The target is a lipoyl-binding domain-containing protein from Zoogloea.

Target sequence: MSAPVEVRSPLWPVCWKSCGNCAGEGAFVTEVLIAPGDEVSFNQVIVRTETSKVSTDVPTSVAGRVVSVHVQVGDELPEDVLIALIDRGAA

Starting binder sequence: HSARSEYIMQQLNINAYIYIKHYLKKVGLKLDVREVTNKFMNRFQEKMEKRGVSLDDLKKLRDVYVETFNEMGIKVDEDFIEDLFSRLQ

Every structure and outcome described here is a computed prediction, and none rests on a binding measurement.

## Variant 1: Gln10Arg/Tyr19Phe

Gln10Arg/Tyr19Phe, two changes in the binder's first helix, is disfavored by the calculation relative to the starting design. Gln10 hydrogen-bonds to the backbone of target Glu6 and rests against target Ser61, while Tyr19 lies against target Trp16. The variant has no reliably predicted placement on the target. Arginine may be too long for the glutamine's site, but either change could be responsible.

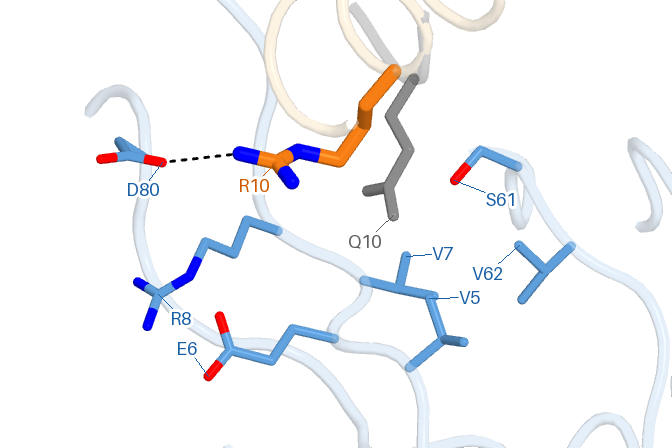
Gln10Arg, with the old side chain in gray, the new one in orange and target residues including Glu6, Arg8 and Ser61 in blue. Throughout, dashed lines are the polar contacts of just the one model drawn; a bond that most other predictions lack is treated as absent in the text.

## Variant 2: Lys30Tyr/Asp79Glu

The calculation is indifferent to Lys30Tyr/Asp79Glu, and the pair is not kept. Binder position 30 lies in a loop, where neither side chain makes a lasting contact with the target. In the fourth helix, Asp79 leans on target Lys17, whereas glutamate only grazes target Cys15. Binder Ile18 also picks up target Trp12, with no net benefit.

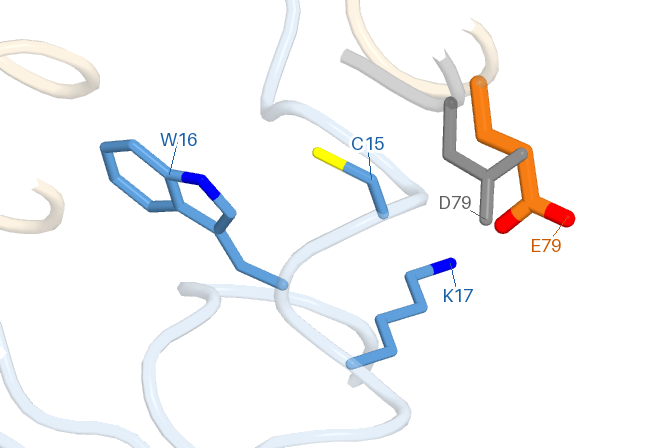
Asp79Glu beside target Cys15, Trp16 and Lys17.

## Variant 3: Thr37Arg

Thr37Arg, in the second helix, is disfavored. The compact threonine sits against target Asn43, and with arginine the calculation cannot settle on a convincing complex. A long, charged side chain is probably hard to accommodate here, although there are no new contacts to check that against.

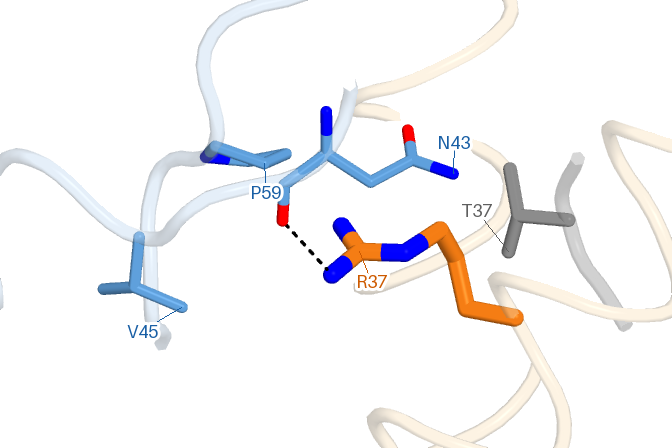
Thr37Arg with target Asn43, Val45 and Pro59.

## Variant 4: Tyr17Ile/Arg87His

The calculation strongly disfavors Tyr17Ile/Arg87His. Tyr17, in the first helix, covers target Asn43, Val45 and Pro59. Arg87, in the fourth, contacts target Leu11, hydrogen-bonds to the backbone of target Trp12 and forms a salt bridge with target Glu79. Both replacements have less reach, and histidine is usually uncharged, so two separate patches may suffer at once. The modelled complex is too uncertain to show which contacts survive.

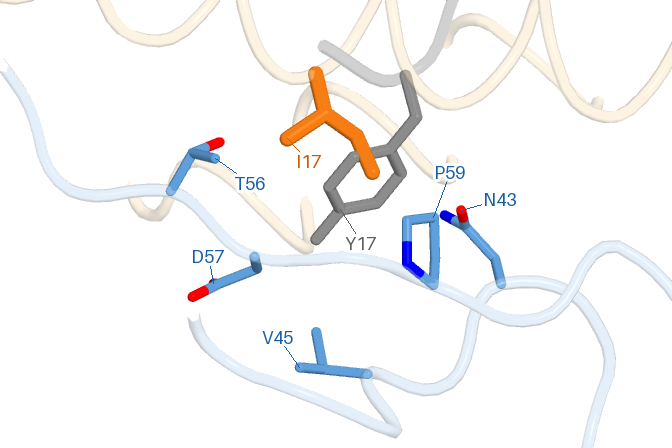
Tyr17Ile near target Asn43, Val45, Asp57 and Pro59.

## Variant 5: Asp79Glu

On its own, Asp79Glu is neither favored nor disfavored. The extra methylene preserves the charge, but contact with target Lys17 gives way to a faint touch on target Val14, and binder Asp83 loses its hydrogen bond to the Val14 backbone. Neither lost interaction seems to carry much weight.

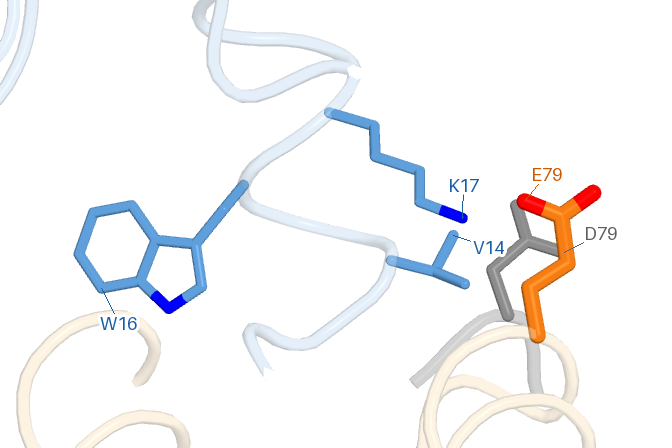
Asp79Glu with target Val14, Trp16 and Lys17.

## Variant 6: Arg87Gly

Arg87Gly comes out about level with the starting design, which is retained. Glycine gives up the salt bridge to target Glu79 and the hydrogen bond to target Trp12, and scarcely reaches target Leu11. New contacts may compensate: binder Asn15 bonds to the Leu11 backbone, and binder Phe80 and Asp83 settle against target Pro13. Since the arginine is dispensable, suspicion in variant 4 shifts toward Tyr17Ile, though histidine need not behave like glycine.

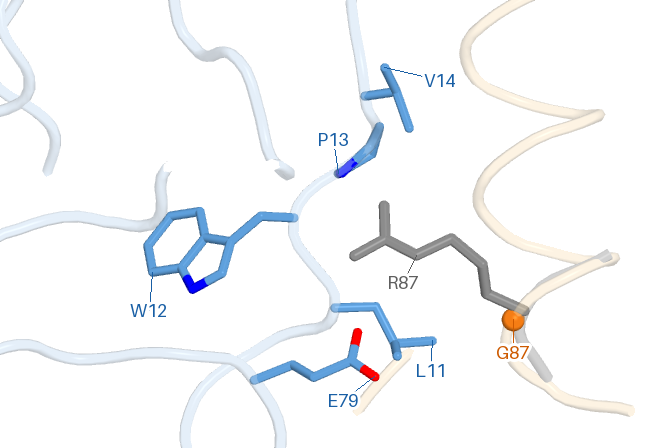
Arg87Gly with target Leu11, Trp12, Pro13 and Glu79.

## Variant 7: Phe80Arg

Phe80Arg makes no appreciable difference to the calculation and is set aside. The phenylalanine, in the fourth helix, lies against target Trp16. Arginine rests on target Pro13 instead, and binder Leu84 gains contact with target Leu11. The aliphatic stem of arginine can cover nonpolar surface, so this may be an even exchange of packing.

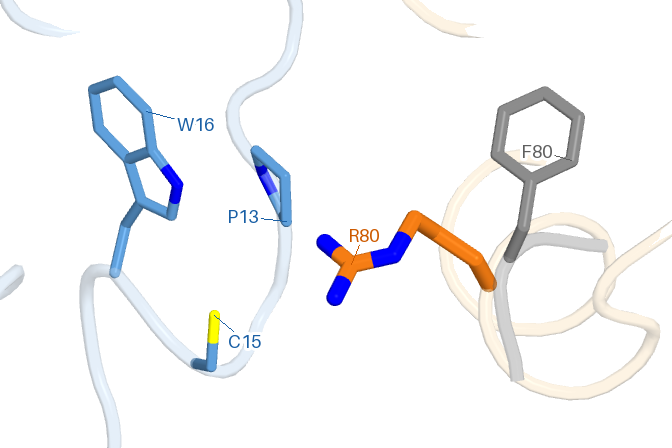
Phe80Arg beside target Pro13, Cys15 and Trp16.

## Variant 8: Asp83Gln

With Asp83Gln the calculation shows no preference, so aspartate stays. Both side chains touch target Val14 from the fourth helix and hydrogen-bond to its backbone. Glutamine, longer and able to donate as well as accept, adds a bond to the backbone of target Cys15. Such a bond may bring little if it merely replaces one to water.

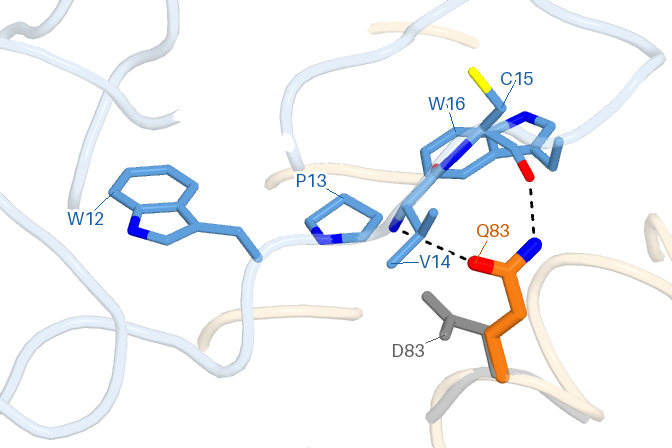
Asp83Gln along the target loop from Trp12 to Trp16.

## Variant 9: Phe80Met

Phe80Met is a neutral change and is not carried forward. Methionine lies against target Trp16 just as phenylalanine does. A flexible, sulfur-containing chain is a reasonable partner for an indole ring, and it appears to stand in for the aromatic contact without adding anything.

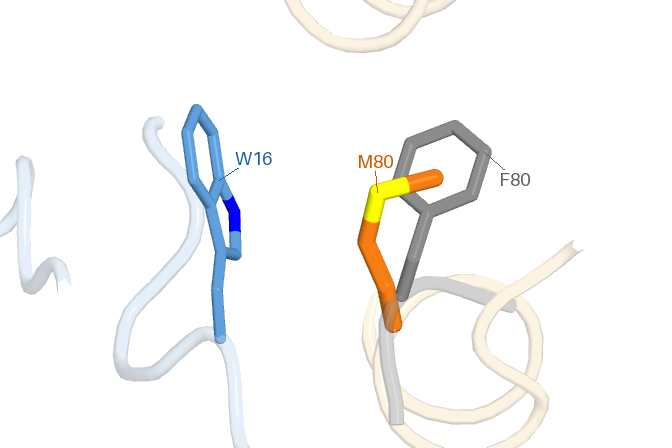
Phe80Met next to target Trp16.

## Variant 10: Ile18Asn/Tyr19Trp

The calculation rates Ile18Asn/Tyr19Trp about the same as the starting sequence, still the best design so far. In the first helix, Ile18 touches target Pro10 and Thr56. Asparagine keeps Thr56 but exchanges the proline contact for a hydrogen bond to the backbone of target Asp57. At binder position 19, either ring meets target Trp16. A polar gain may be offsetting a nonpolar loss, but the two changes cannot be separated.

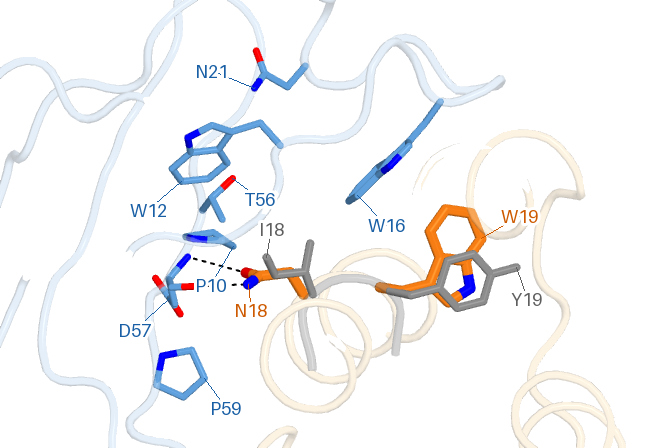
Ile18Asn/Tyr19Trp with target Pro10, Trp16, Thr56 and Asp57.

## Variant 11: Asp77Leu

Asp77Leu, in the loop before the fourth helix, is neither favored nor disfavored, and is dropped. Aspartate only skims target Trp16, Lys17 and Ser18, and leucine just brushes Ser18. A hydrophobic side chain pays off when it is buried, and this one seems to find little to cover.

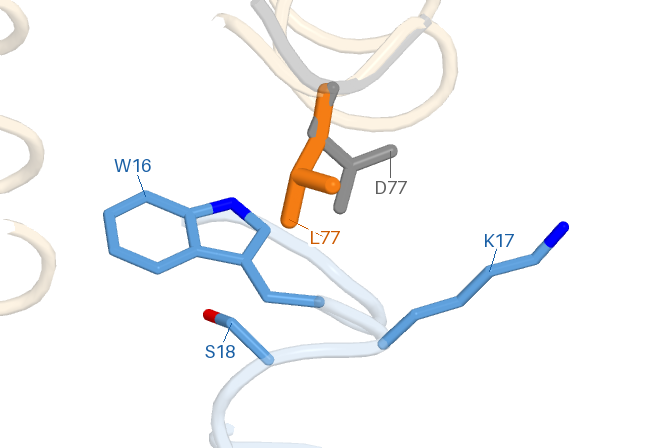
Asp77Leu near target Trp16, Lys17 and Ser18.

## Variant 12: Asn38Ile

Asn38Ile is favored by the calculation and becomes the best design so far. From the second helix, asparagine hydrogen-bonds to target Asn43, whereas isoleucine packs against the neighboring target Phe42. Covering that aromatic ring is plausibly worth more than a bond between two amides. Elsewhere, binder Arg87 gains a hydrogen bond to the backbone of target Leu11, and binder Tyr17 loses touch with target Asn43.

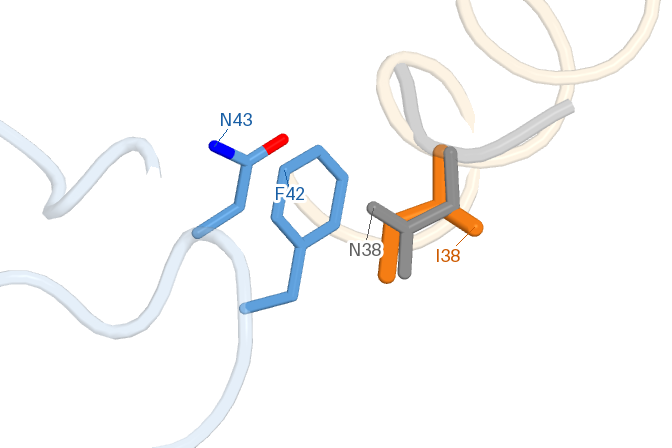
Asn38Ile with target Phe42 and Asn43.

## Variant 13: Ile38Ser

The calculation disfavors Ile38Ser, so isoleucine remains. Serine lets go of target Phe42 and restores the hydrogen bond to target Asn43, which binder Tyr17 also touches again. Two polar residues at position 38 thus make that bond and both trail isoleucine, supporting the idea that nonpolar contact with Phe42 is what counts.

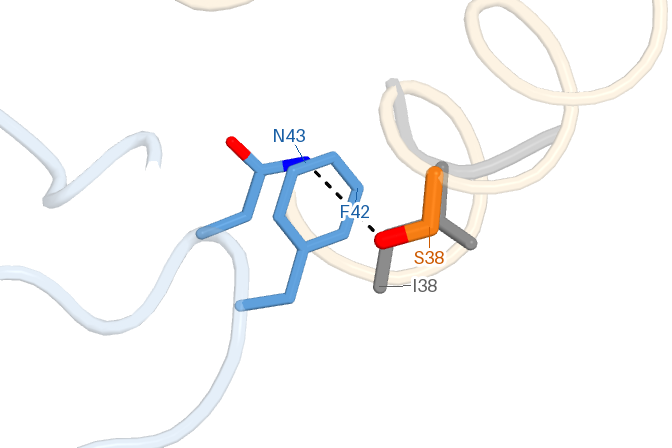
Ile38Ser with target Phe42 and Asn43.

## Variant 14: Phe80Tyr/Arg87Lys

Phe80Tyr/Arg87Lys is favored, and both changes join Ile38 in the best design so far. Tyrosine keeps the phenylalanine's contact with target Trp16 and extends to target Pro13. Lysine retains the arginine's packing on target Leu11, its bond to the backbone of target Trp12 and its salt bridge with target Glu79. It loses the Leu11 backbone bond but now also lies against Glu79.

Other contacts appear too, including a hydrogen bond from binder Tyr7 to target Asp80 and packing of binder Asp83 on target Pro13. The fourth helix may fit this loop more closely, but neither change can be credited alone.

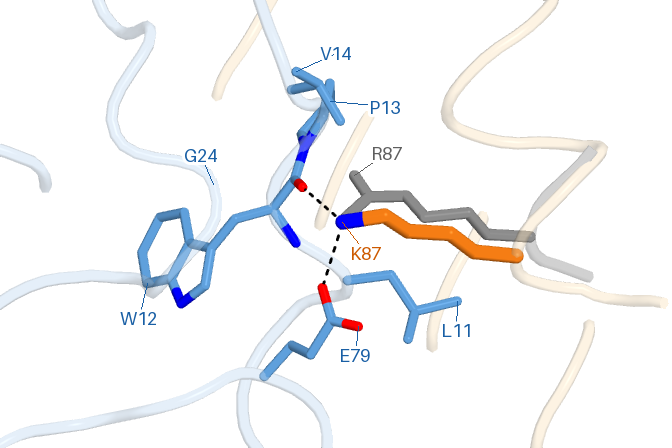
Arg87Lys with target Leu11, Trp12, Pro13 and Glu79.

## Variant 15: Lys26Ile

Lys26Ile, toward the end of the first helix, is strongly disfavored. Lysine rests against target Ser18, and isoleucine contacts target Cys19 instead. That small shift does not explain so large an effect. One possibility is that this site suits a flexible, charged side chain better than a stiff, branched one.

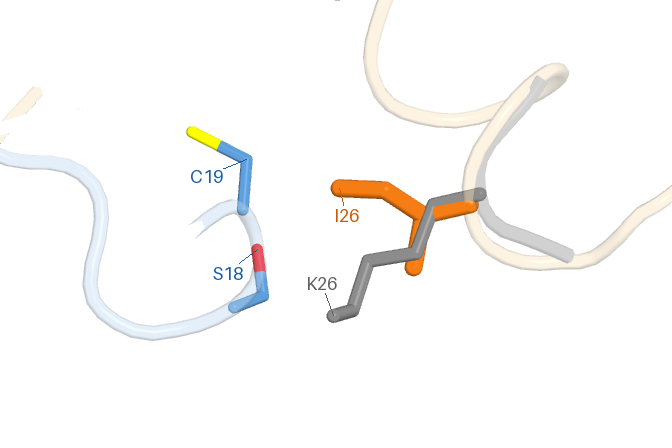
Lys26Ile beside target Ser18 and Cys19.

## Variant 16: Leu84Phe

The calculation disfavors Leu84Phe by a wide margin. Leucine, in the fourth helix, makes only light contact with target Leu11, and phenylalanine makes a fuller one. Meanwhile the first helix rearranges around target Ser61: binder Gln10 now bonds to it through the backbone, binder Asn13 gains a bond to it, and binder Ile14 loses contact. The larger ring may gain its local packing at the expense of the overall fit.

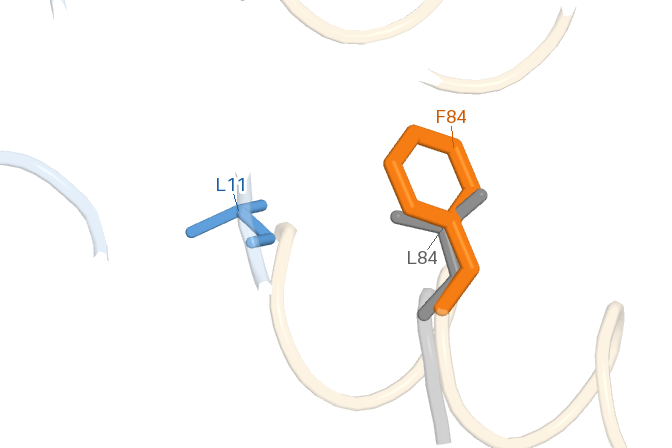
Leu84Phe next to target Leu11.

## Variant 17: Tyr17Phe

Tyr17Phe is disfavored relative to the best design so far. Only the hydroxyl is removed, and the ring still covers target Asn43, Val45 and Pro59. However, the rearrangement around target Ser61 seen with Leu84Phe recurs, and binder His22 loses contact with target Trp16. The hydroxyl has no identified hydrogen-bond partner on the target, so its apparent role in seating the helix may be indirect.

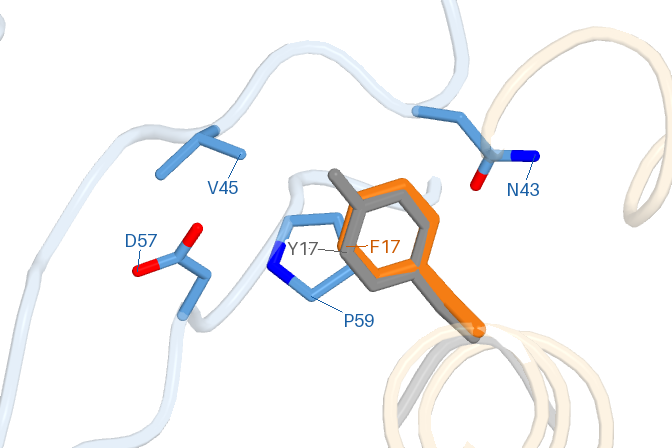
Tyr17Phe with target Asn43, Val45 and Pro59.

## Variant 18: Gln11Trp

Gln11Trp is heavily disfavored by the calculation. This first-helix glutamine hydrogen-bonds to the backbone of target Ser9 and Leu11 while nestling against target Pro10 and Leu11. With tryptophan, no dependable binding arrangement emerges. An indole cannot reproduce the amide's paired donor and acceptor, and it is probably too bulky to sit so close to the target's main chain.

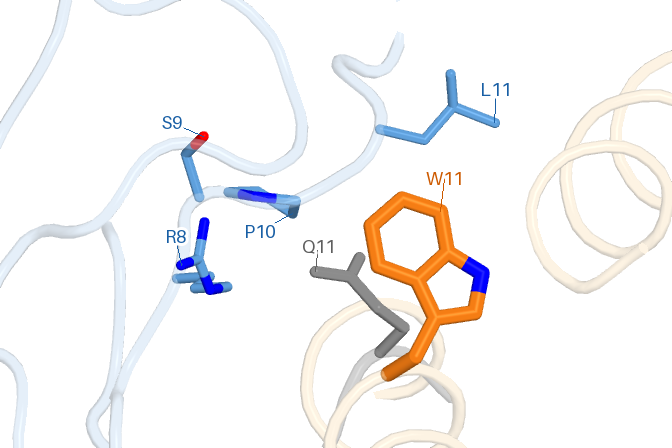
Gln11Trp with target Arg8, Ser9, Pro10 and Leu11.

## Variant 19: Lys21Gln

The calculation favors Lys21Gln, and this first-helix change is kept. Lys21 forms a salt bridge with target Asp57 in the starting design, but in the best design so far it merely rests against that residue. Glutamine keeps the contact and adds a hydrogen bond to the Asp57 backbone. Next door, binder His22 gains both packing and a hydrogen bond with target Thr56, while binder Gln10 loses its bond to the backbone of target Glu6. The shorter amide seems to let the helix engage the Thr56–Asp57 strand more closely.

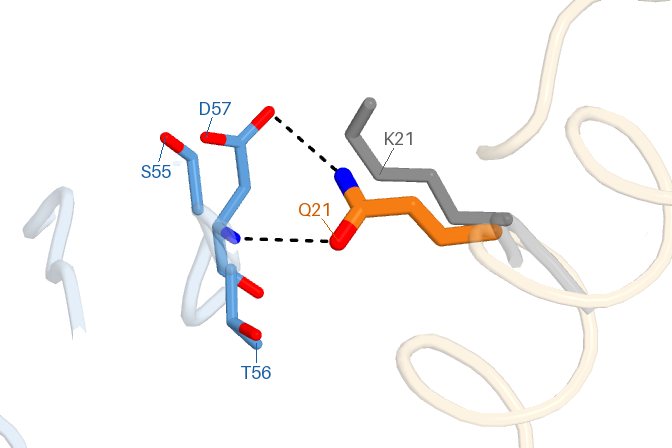
Lys21Gln beside target Ser55, Thr56 and Asp57.

## The final design

The best design overall carries Lys21Gln/Asn38Ile/Phe80Tyr/Arg87Lys, and the calculation strongly favors it over the start, with a confidently predicted interface.

Final binder sequence: HSARSEYIMQQLNINAYIYIQHYLKKVGLKLDVREVTIKFMNRFQEKMEKRGVSLDDLKKLRDVYVETFNEMGIKVDEDYIEDLFSKLQ

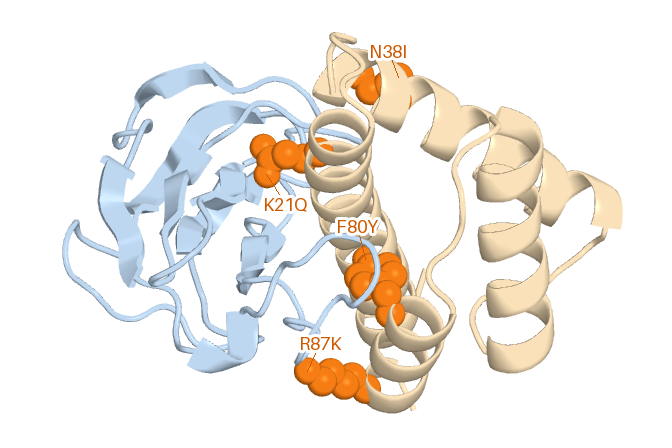
The whole final complex, with the target in pale blue, the binder in pale orange and the side chains that differ from the start as orange spheres.

## What this target wants from a binder

The predictions favor a first helix that combines nonpolar packing with amides bonded to the target's backbone. Binder Gln11 serves target Ser9 and Leu11, and binder Gln21 serves target Asp57. Between them, binder Ile14, Tyr17 and Ile18 cover the surface around target Pro10 and Pro59, with tyrosine preferred to phenylalanine at 17.

On the second helix, the predictions favor a hydrophobic residue at 38 facing target Phe42, and threonine over arginine at 37. On the fourth, they favor Tyr80 and Lys87 as a pair, the ring against target Pro13 and Trp16 and the amine near target Glu79. Binder positions 77, 79 and 83 tolerate the changes tried, as do 80 and 87 individually in the starting design.

The changes to avoid, as modelled, are large rings at binder positions 11 and 84, isoleucine in place of Lys26, and small polar residues at 38. An added hydrogen bond or a fuller contact does not by itself improve predicted binding, so each is best judged alongside what shifts across the rest of the interface.